User: My target is acylphosphatase from Deinococcus geothermalis: MRLTALVSGTVQGVGYRRYVQRHARDLGLSGSAENLPDGRVEVVAEGPPEHLERLLHWLRRGPPHARVADVQTQYSEATGLRDFHVY

My starting minibinder is: MSEELRRRAERARELAVRHAEENGYEVLDAEAKVVEEDMLAFELTVRRRSSGSPEPDSLLYAFFPDEGDPSRYIVIVLDFNRGIRTIVSIPKN

The predicted pose of the binder on its target:
């Protein structure tokens, strides 16, 4: 499974992408977290759907100084990503 | 795994089955996929009662504590065949 999440709020410049990477790696998920020009963070993750739901739970919480206003989600088929990167 | 966590997992599995049955499914199997203090997840093999097709579907039920109400779970229900994700509140009982 592949999760694509678009995270809105105070989520850039607050350690959000590193927070996501840490949780994704702990869950054995592959993908990326990327700051978008509009201030959102795009998270792409691939793995078992139960692990993706756990990651999404963490995405909605965020690290201490982030404020997560919304998380838009879409599930799709995995494309075979490797490792979890920050861009 | 503690005996308390095992009991919570069995209770949550029963809640998932009941919820699916109340929503028009016959539950054929319920497999534990995650059993942890802050998450319980089950893959249910189900058949929609209103369907003319005998082909089973899969649902994921993912249970999280409701931090605002310790008597309830926040539950994610994924229906992969229909592409539907639902968030529901379920009492722990």
């Amino acid at each position: 499974m592949r999760l694509t999440a678009l995270v809105s709020g105070t989520v850039q410049g607050v350690g959000y992408r590193r927070y996501v990477q840490r949780h994704a790696r702990d869950l054995g998920l592959s993908g990326s977290a990327e700051n978008l020009p509009d201030g959102r963070v795009e998270v792409v993750a691939e793995g078992p759907p139960e692990h993706l739901e756990r990651l999404l739970h963490w995405l909605r919480r965020g690290p201490p100084h982030a404020r997560v206003a919304d998380v838009q989600t879409q599930y799709s088929e995995a494309t075979g990503l490797r490792d979890f990167h920050v861009y | 795994m503690s005996e308390e966590l095992r009991r919570r997992a069995e209770r949550a599995r029963e809640l998932a089955v009941r919820h699916a049955e109340e929503n028009g499914y016959e539950v054929l199997d319920a497999e534990a996929k995650v059993v942890e203090e802050d998450m319980l997840a089950f893959e249910l093999t189900v058949r929609r009662r209103s369907s003319g097709s005998p082909e089973p579907d899969s649902l994921l039920y993912a249970f999280f504590p409701d931090e605002g109400d310790p008597s309830r779970y926040i539950v994610i229900v994924l229906d992969f065949n229909r592409g539907i994700r639902t968030i529901v509140s379920i009492p722990k009982n």

Where does it sit?

Advisor: Its sheet and loops cover a helical stretch of the target, from Pro49 to Arg61, and reach the neighbouring strands at Met1 and Tyr75. Every structure and binding verdict here comes from computation, not experiment. Each mutant carries swaps in the binder and is compared with the reference, the best design so far.

User: Lys33 in strand 1 rests on target Glu50, and loop residue Phe80 on target Met1 and Pro49. Does K33N/F80Y gain affinity?

Advisor: No, predicted affinity falls sharply, and no reliable pose emerges. The added hydroxyl may suit that nonpolar patch poorly, but either swap could be responsible.

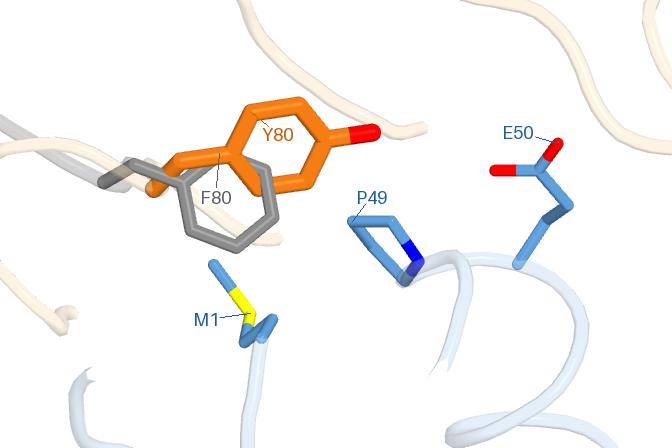
F80Y beside target Met1, Pro49 and Glu50, with the old side chain gray, the new one orange and target residues blue. Throughout, dashed lines are the polar contacts of just the one model drawn; the description keeps to bonds found in a majority of the models.

User: Leu60 in strand 3 lies against target Pro49 and Glu50. Does L60R make the binder stick better?

Advisor: No, predicted binding is far worse, with no dependable placement. A long, charged side chain probably fits badly where leucine meets the proline ring.

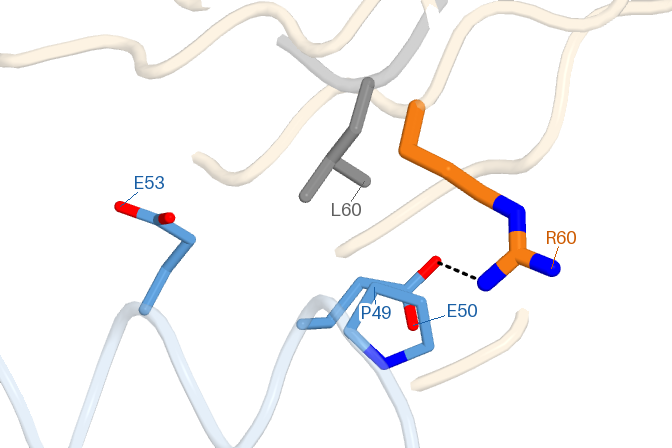
L60R beside target Pro49, Glu50 and Glu53.

User: Arg85 in strand 5 forms a salt bridge with target Glu53 but lies near the like-charged target Arg60. Is R85F beneficial, detrimental or neutral?

Advisor: Strongly detrimental in the prediction, leaving the pose uncertain. Phenylalanine removes the repulsion, but may be too bulky and nonpolar beside that glutamate.

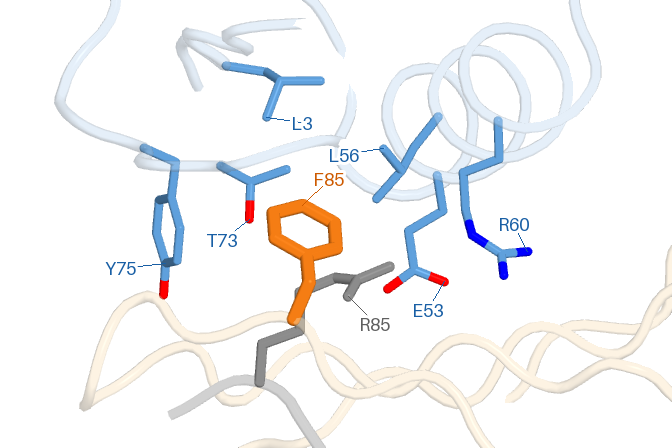
R85F among target Glu53, Leu56, Arg60 and Tyr75.

User: Glu36 in strand 1 pairs with target Arg54, while Leu60 covers target Pro49 and Glu50. Tag E36A/L60D as better, worse or a tie.

Advisor: Far worse, as modelled, with no trustworthy complex. Losing a salt bridge and putting an acid near target Glu50 could both contribute.

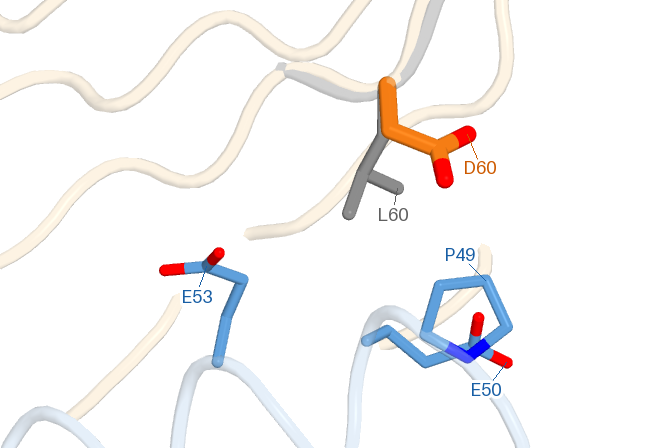
L60D, laid onto the earlier design's pose, near target Pro49, Glu50 and Glu53.

User: Met39 in strand 2 touches target Glu50 and Arg54, and Phe64 in strand 3 touches target His57. Is M39Q/F64G an improvement?

Advisor: No, a large predicted regression, without a clear pose. Both swaps remove hydrophobic surface, and glycine may also loosen the strand, but their effects cannot be separated.

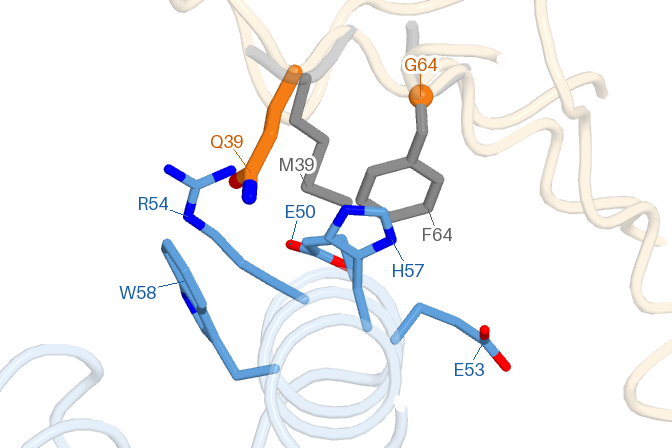
M39Q/F64G, laid onto the earlier design's pose, near target Glu50, Arg54 and His57.

User: Loop residue Glu67 forms a salt bridge with target Arg61. Would L60F/E67I, which also replaces the leucine on target Pro49 and Glu50, strengthen the grip?

Advisor: No, the modelled grip is much weaker and the docking uncertain. Crowding by the ring, the lost charge pair or both could explain it.

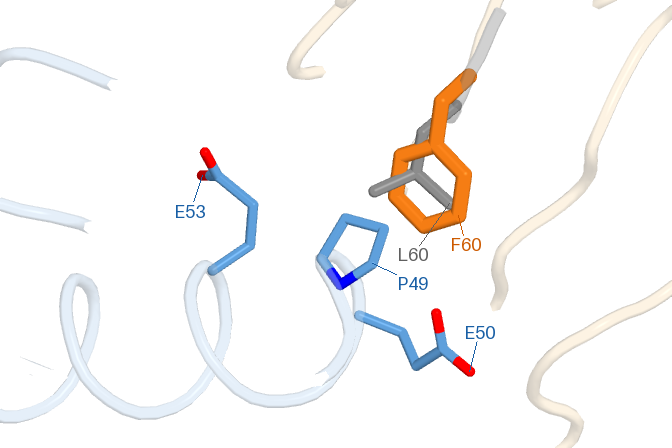
L60F beside target Pro49, Glu50 and Glu53.

User: Is M39E, changing only the methionine against target Glu50 and Arg54, a gain-of-affinity swap?

Advisor: No, computed affinity drops steeply, and no convincing pose remains. Glutamate could in principle pair with target Arg54, but lost packing and repulsion from target Glu50 may matter more.

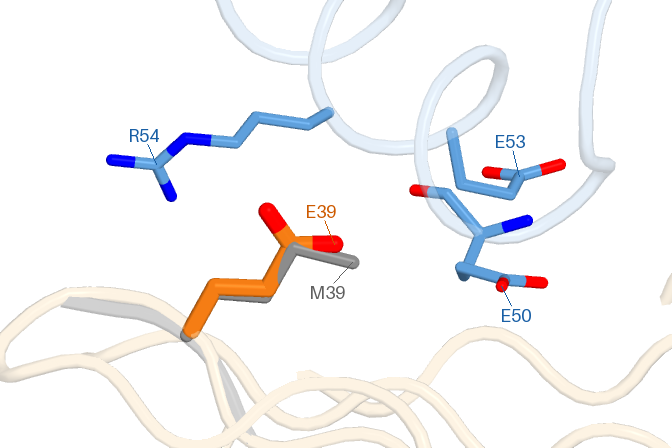
M39E, laid onto the earlier design's pose, near target Glu50, Glu53 and Arg54.

User: Does E36N, replacing the glutamate paired with target Arg54, help the binder stick?

Advisor: No, binding is expected to be far worse, and the new contacts are unclear. Asparagine is shorter and uncharged, which suggests that the salt bridge matters.

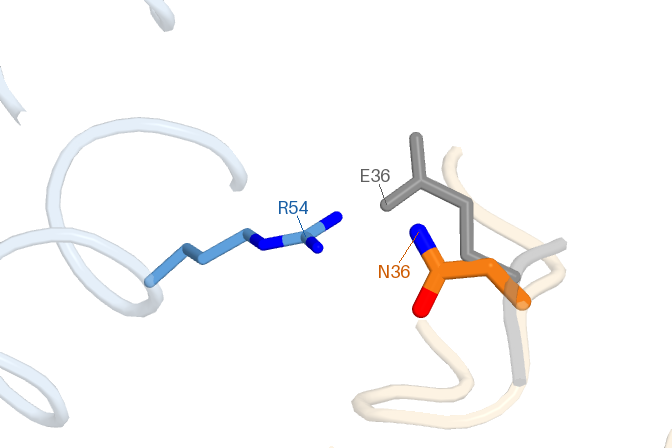
E36N beside target Arg54.

User: Choose a label for K33Y, at the lysine lying on target Glu50: beneficial, detrimental or neutral.

Advisor: Detrimental, by a wide predicted margin, with no reliable placement. A flexible, positive side chain probably suits this acidic neighbour better than a rigid ring does.

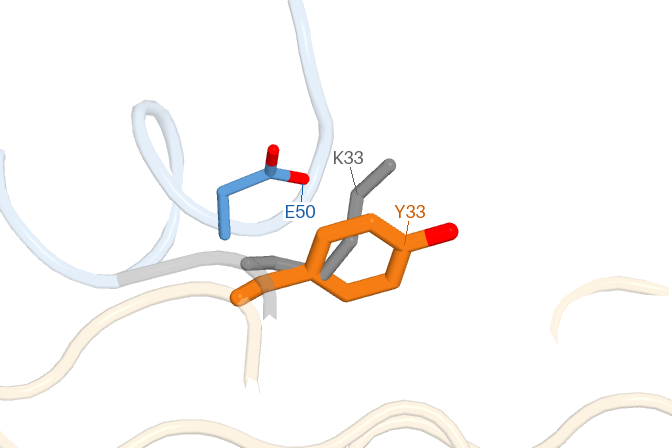
K33Y beside target Glu50.

User: F80M replaces the ring on target Met1 and Pro49. Better, worse or a tie?

Advisor: Better in the prediction, so this mutant becomes the reference. Met80 keeps both contacts, and binder Leu78 now reaches target Met1 too. Flexible methionine may settle into this nonpolar patch more easily.

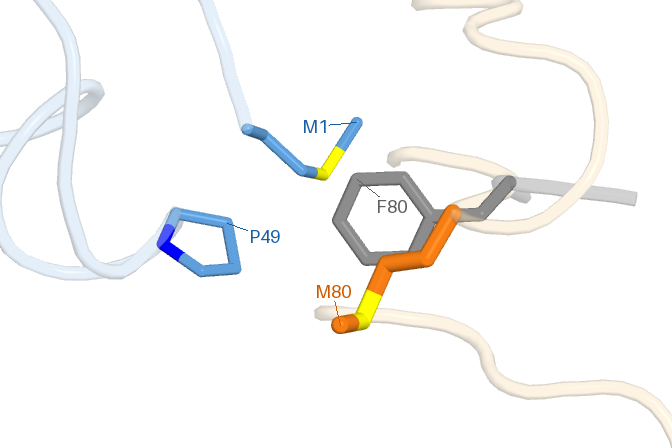
F80M beside target Met1 and Pro49.

User: Does E36T, at the same salt bridge to target Arg54, represent an improvement?

Advisor: No, a predicted regression. Thr36 makes a hydrogen bond to that arginine, but a neutral hydroxyl probably replaces only part of the charge attraction.

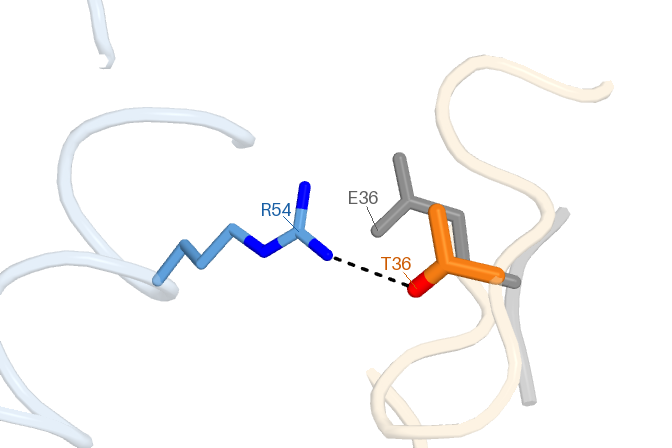
E36T beside target Arg54.

User: Ala41 in strand 2 only grazes target Glu50, and Phe64 leans on target His57. Would A41F/F64L tighten the grip?

Advisor: No, the computed grip weakens greatly, with no credible pose. The new ring may lack room, or leucine may cover the histidine less well.

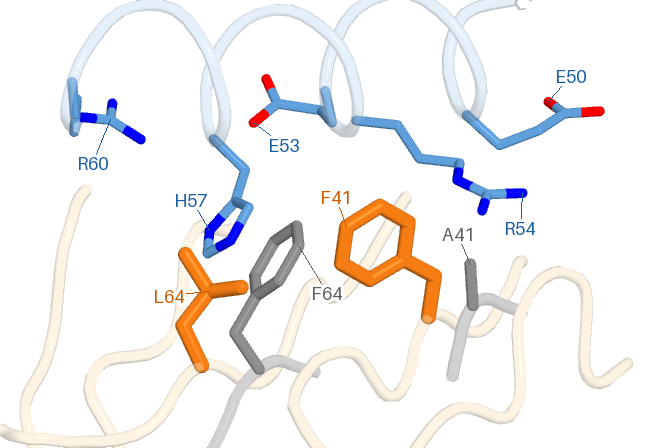
A41F/F64L near target Glu50, Glu53, Arg54 and His57.

User: Ile76 in strand 4 contacts target Glu53. Does I76Y raise affinity?

Advisor: Yes, predicted affinity improves, and I76Y joins F80M in the reference. Tyr76 spans target Glu53, Leu56, His57 and Arg60, and hydrogen bonds to His57. Binder Phe64 gains packing on target Arg54, and binder Leu78 and Arg85 on target Glu53, although binder Leu78 and Met80 leave target Met1. The ring's reach along the helix and its polar tip probably account for the gain.

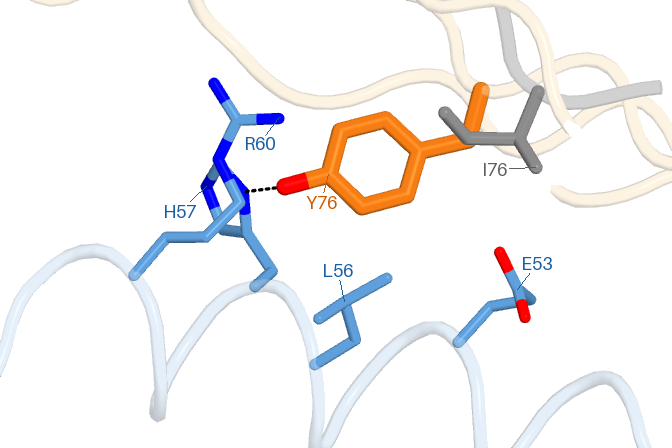
I76Y among target Glu53, Leu56, His57 and Arg60.

User: F64Y/Y76Q replaces that tyrosine and the phenylalanine on target Arg54 and His57. Does this mutant stick better?

Advisor: No, modelled binding is far worse and the pose doubtful. Glutamine probably gives up the ring's broad packing, though the hydroxyl at binder position 64 may also interfere.

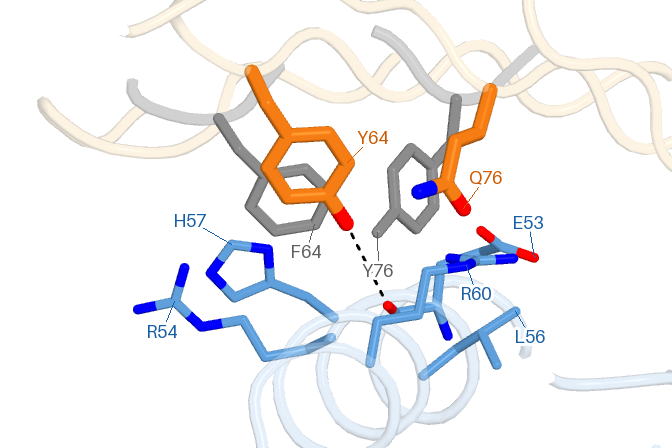
F64Y/Y76Q near target Glu53, Arg54, Leu56, His57 and Arg60.

User: Arg85 now lies against target Glu53 and Leu56, keeps its salt bridge and hydrogen bonds to target Thr73. Is R85S beneficial, detrimental or neutral?

Advisor: About neutral, as predicted, so the reference keeps arginine. Ser85 touches target Tyr75, and binder Met80 regains target Met1. The salt bridge seems dispensable in this background, perhaps because those contacts compensate.

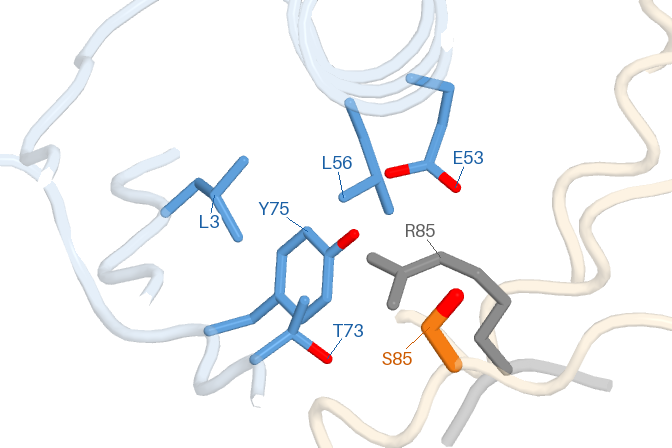
R85S among target Glu53, Leu56, Thr73 and Tyr75.

User: Val34 in strand 1 sits on target Glu50, and Ile87 in strand 5 on target Arg60. Is V34S/I87E better, worse or a tie?

Advisor: Worse, by prediction. Neither new residue keeps a steady target contact. Binder Tyr76 also loses target Leu56 and His57, hydrogen bond included. Binder Ala62 picks up target Glu53, and binder Leu78 and Met80 pick up target Met1, but that apparently falls short. Neither swap can be blamed alone.

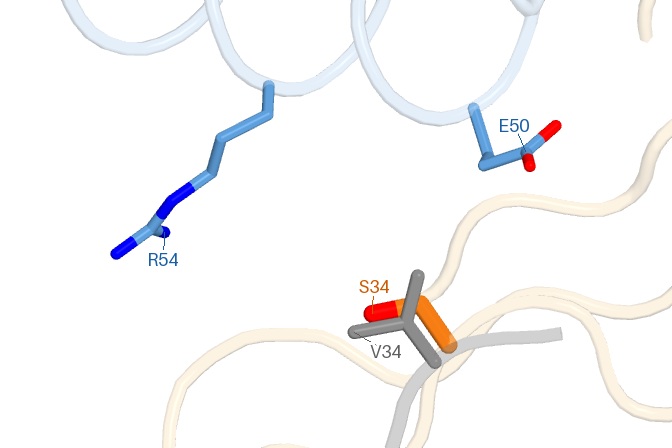
V34S beside target Glu50 and Arg54.

User: Ala62 in strand 3 just brushes target Glu53, while Arg85 engages target Glu53, Leu56 and Thr73. Is A62S/R85H an improvement?

Advisor: Yes, a predicted improvement, and both swaps enter the reference. Ser62 still makes only slight contact. His85 hydrogen bonds to target Glu53 and rests against target Leu56 and Tyr75, while binder Leu78 trades target Glu53 for Met1. A compact polar ring may suit this mixed surface, but the credit cannot be split between the swaps.

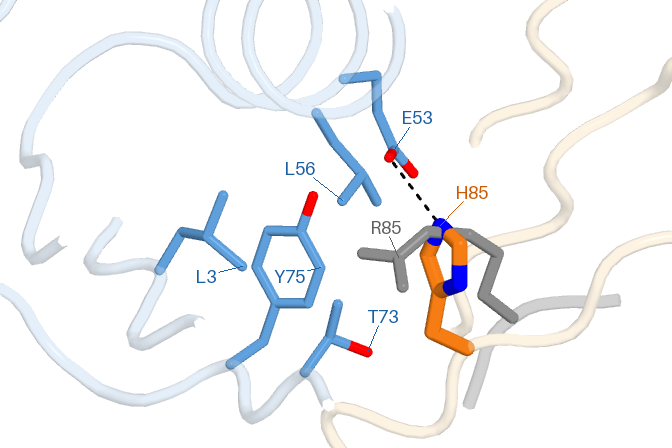
R85H among target Glu53, Leu56, Thr73 and Tyr75.

User: Which design comes out best overall?

Advisor: A62S/I76Y/F80M/R85H, which has a confidently modelled interface and is predicted to bind far better than the start: MSEELRRRAERARELAVRHAEENGYEVLDAEAKVVEEDMLAFELTVRRRSSGSPEPDSLLYSFFPDEGDPSRYIVYVLDMNRGIHTIVSIPKN

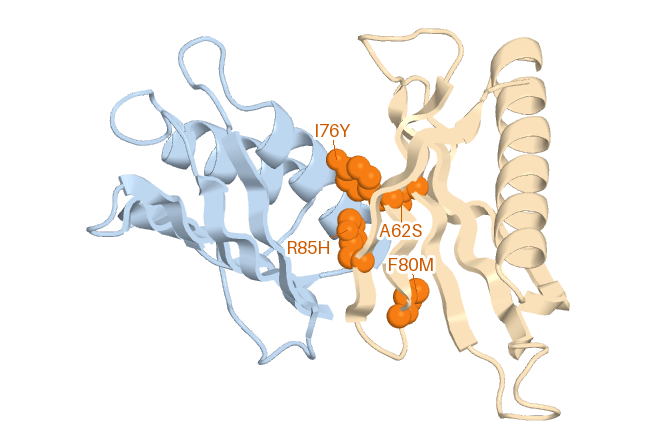
The final complex, with the target pale blue, the binder pale orange and side chains that differ from the start as orange spheres.

User: What does this target want from a binder?

Advisor: The predictions favor a mostly hydrophobic sheet face over the target helix, edged with complementary charges. Binder Glu36 and Asp38 pair with target Arg54, binder Glu67 pairs with target Arg61, and binder Lys33 lies along target Glu50. Binder Val34, Met39, Leu60, Phe64, Leu78 and Ile87 supply the packing.

They also favor flexible, nonpolar methionine at binder position 80 and tyrosine at 76, where it both packs and hydrogen bonds. Position 85 accepts polar side chains of several sizes, with histidine doing best in the company of Ser62.

They argue against shorter, neutral residues at binder position 36, charge at 39 or 60, tyrosine at 33 and, at least in the starting design, phenylalanine at 85. Keeping binder Val34, Phe64, Glu67 and Ile87 looks prudent too, although that evidence comes only from paired swaps.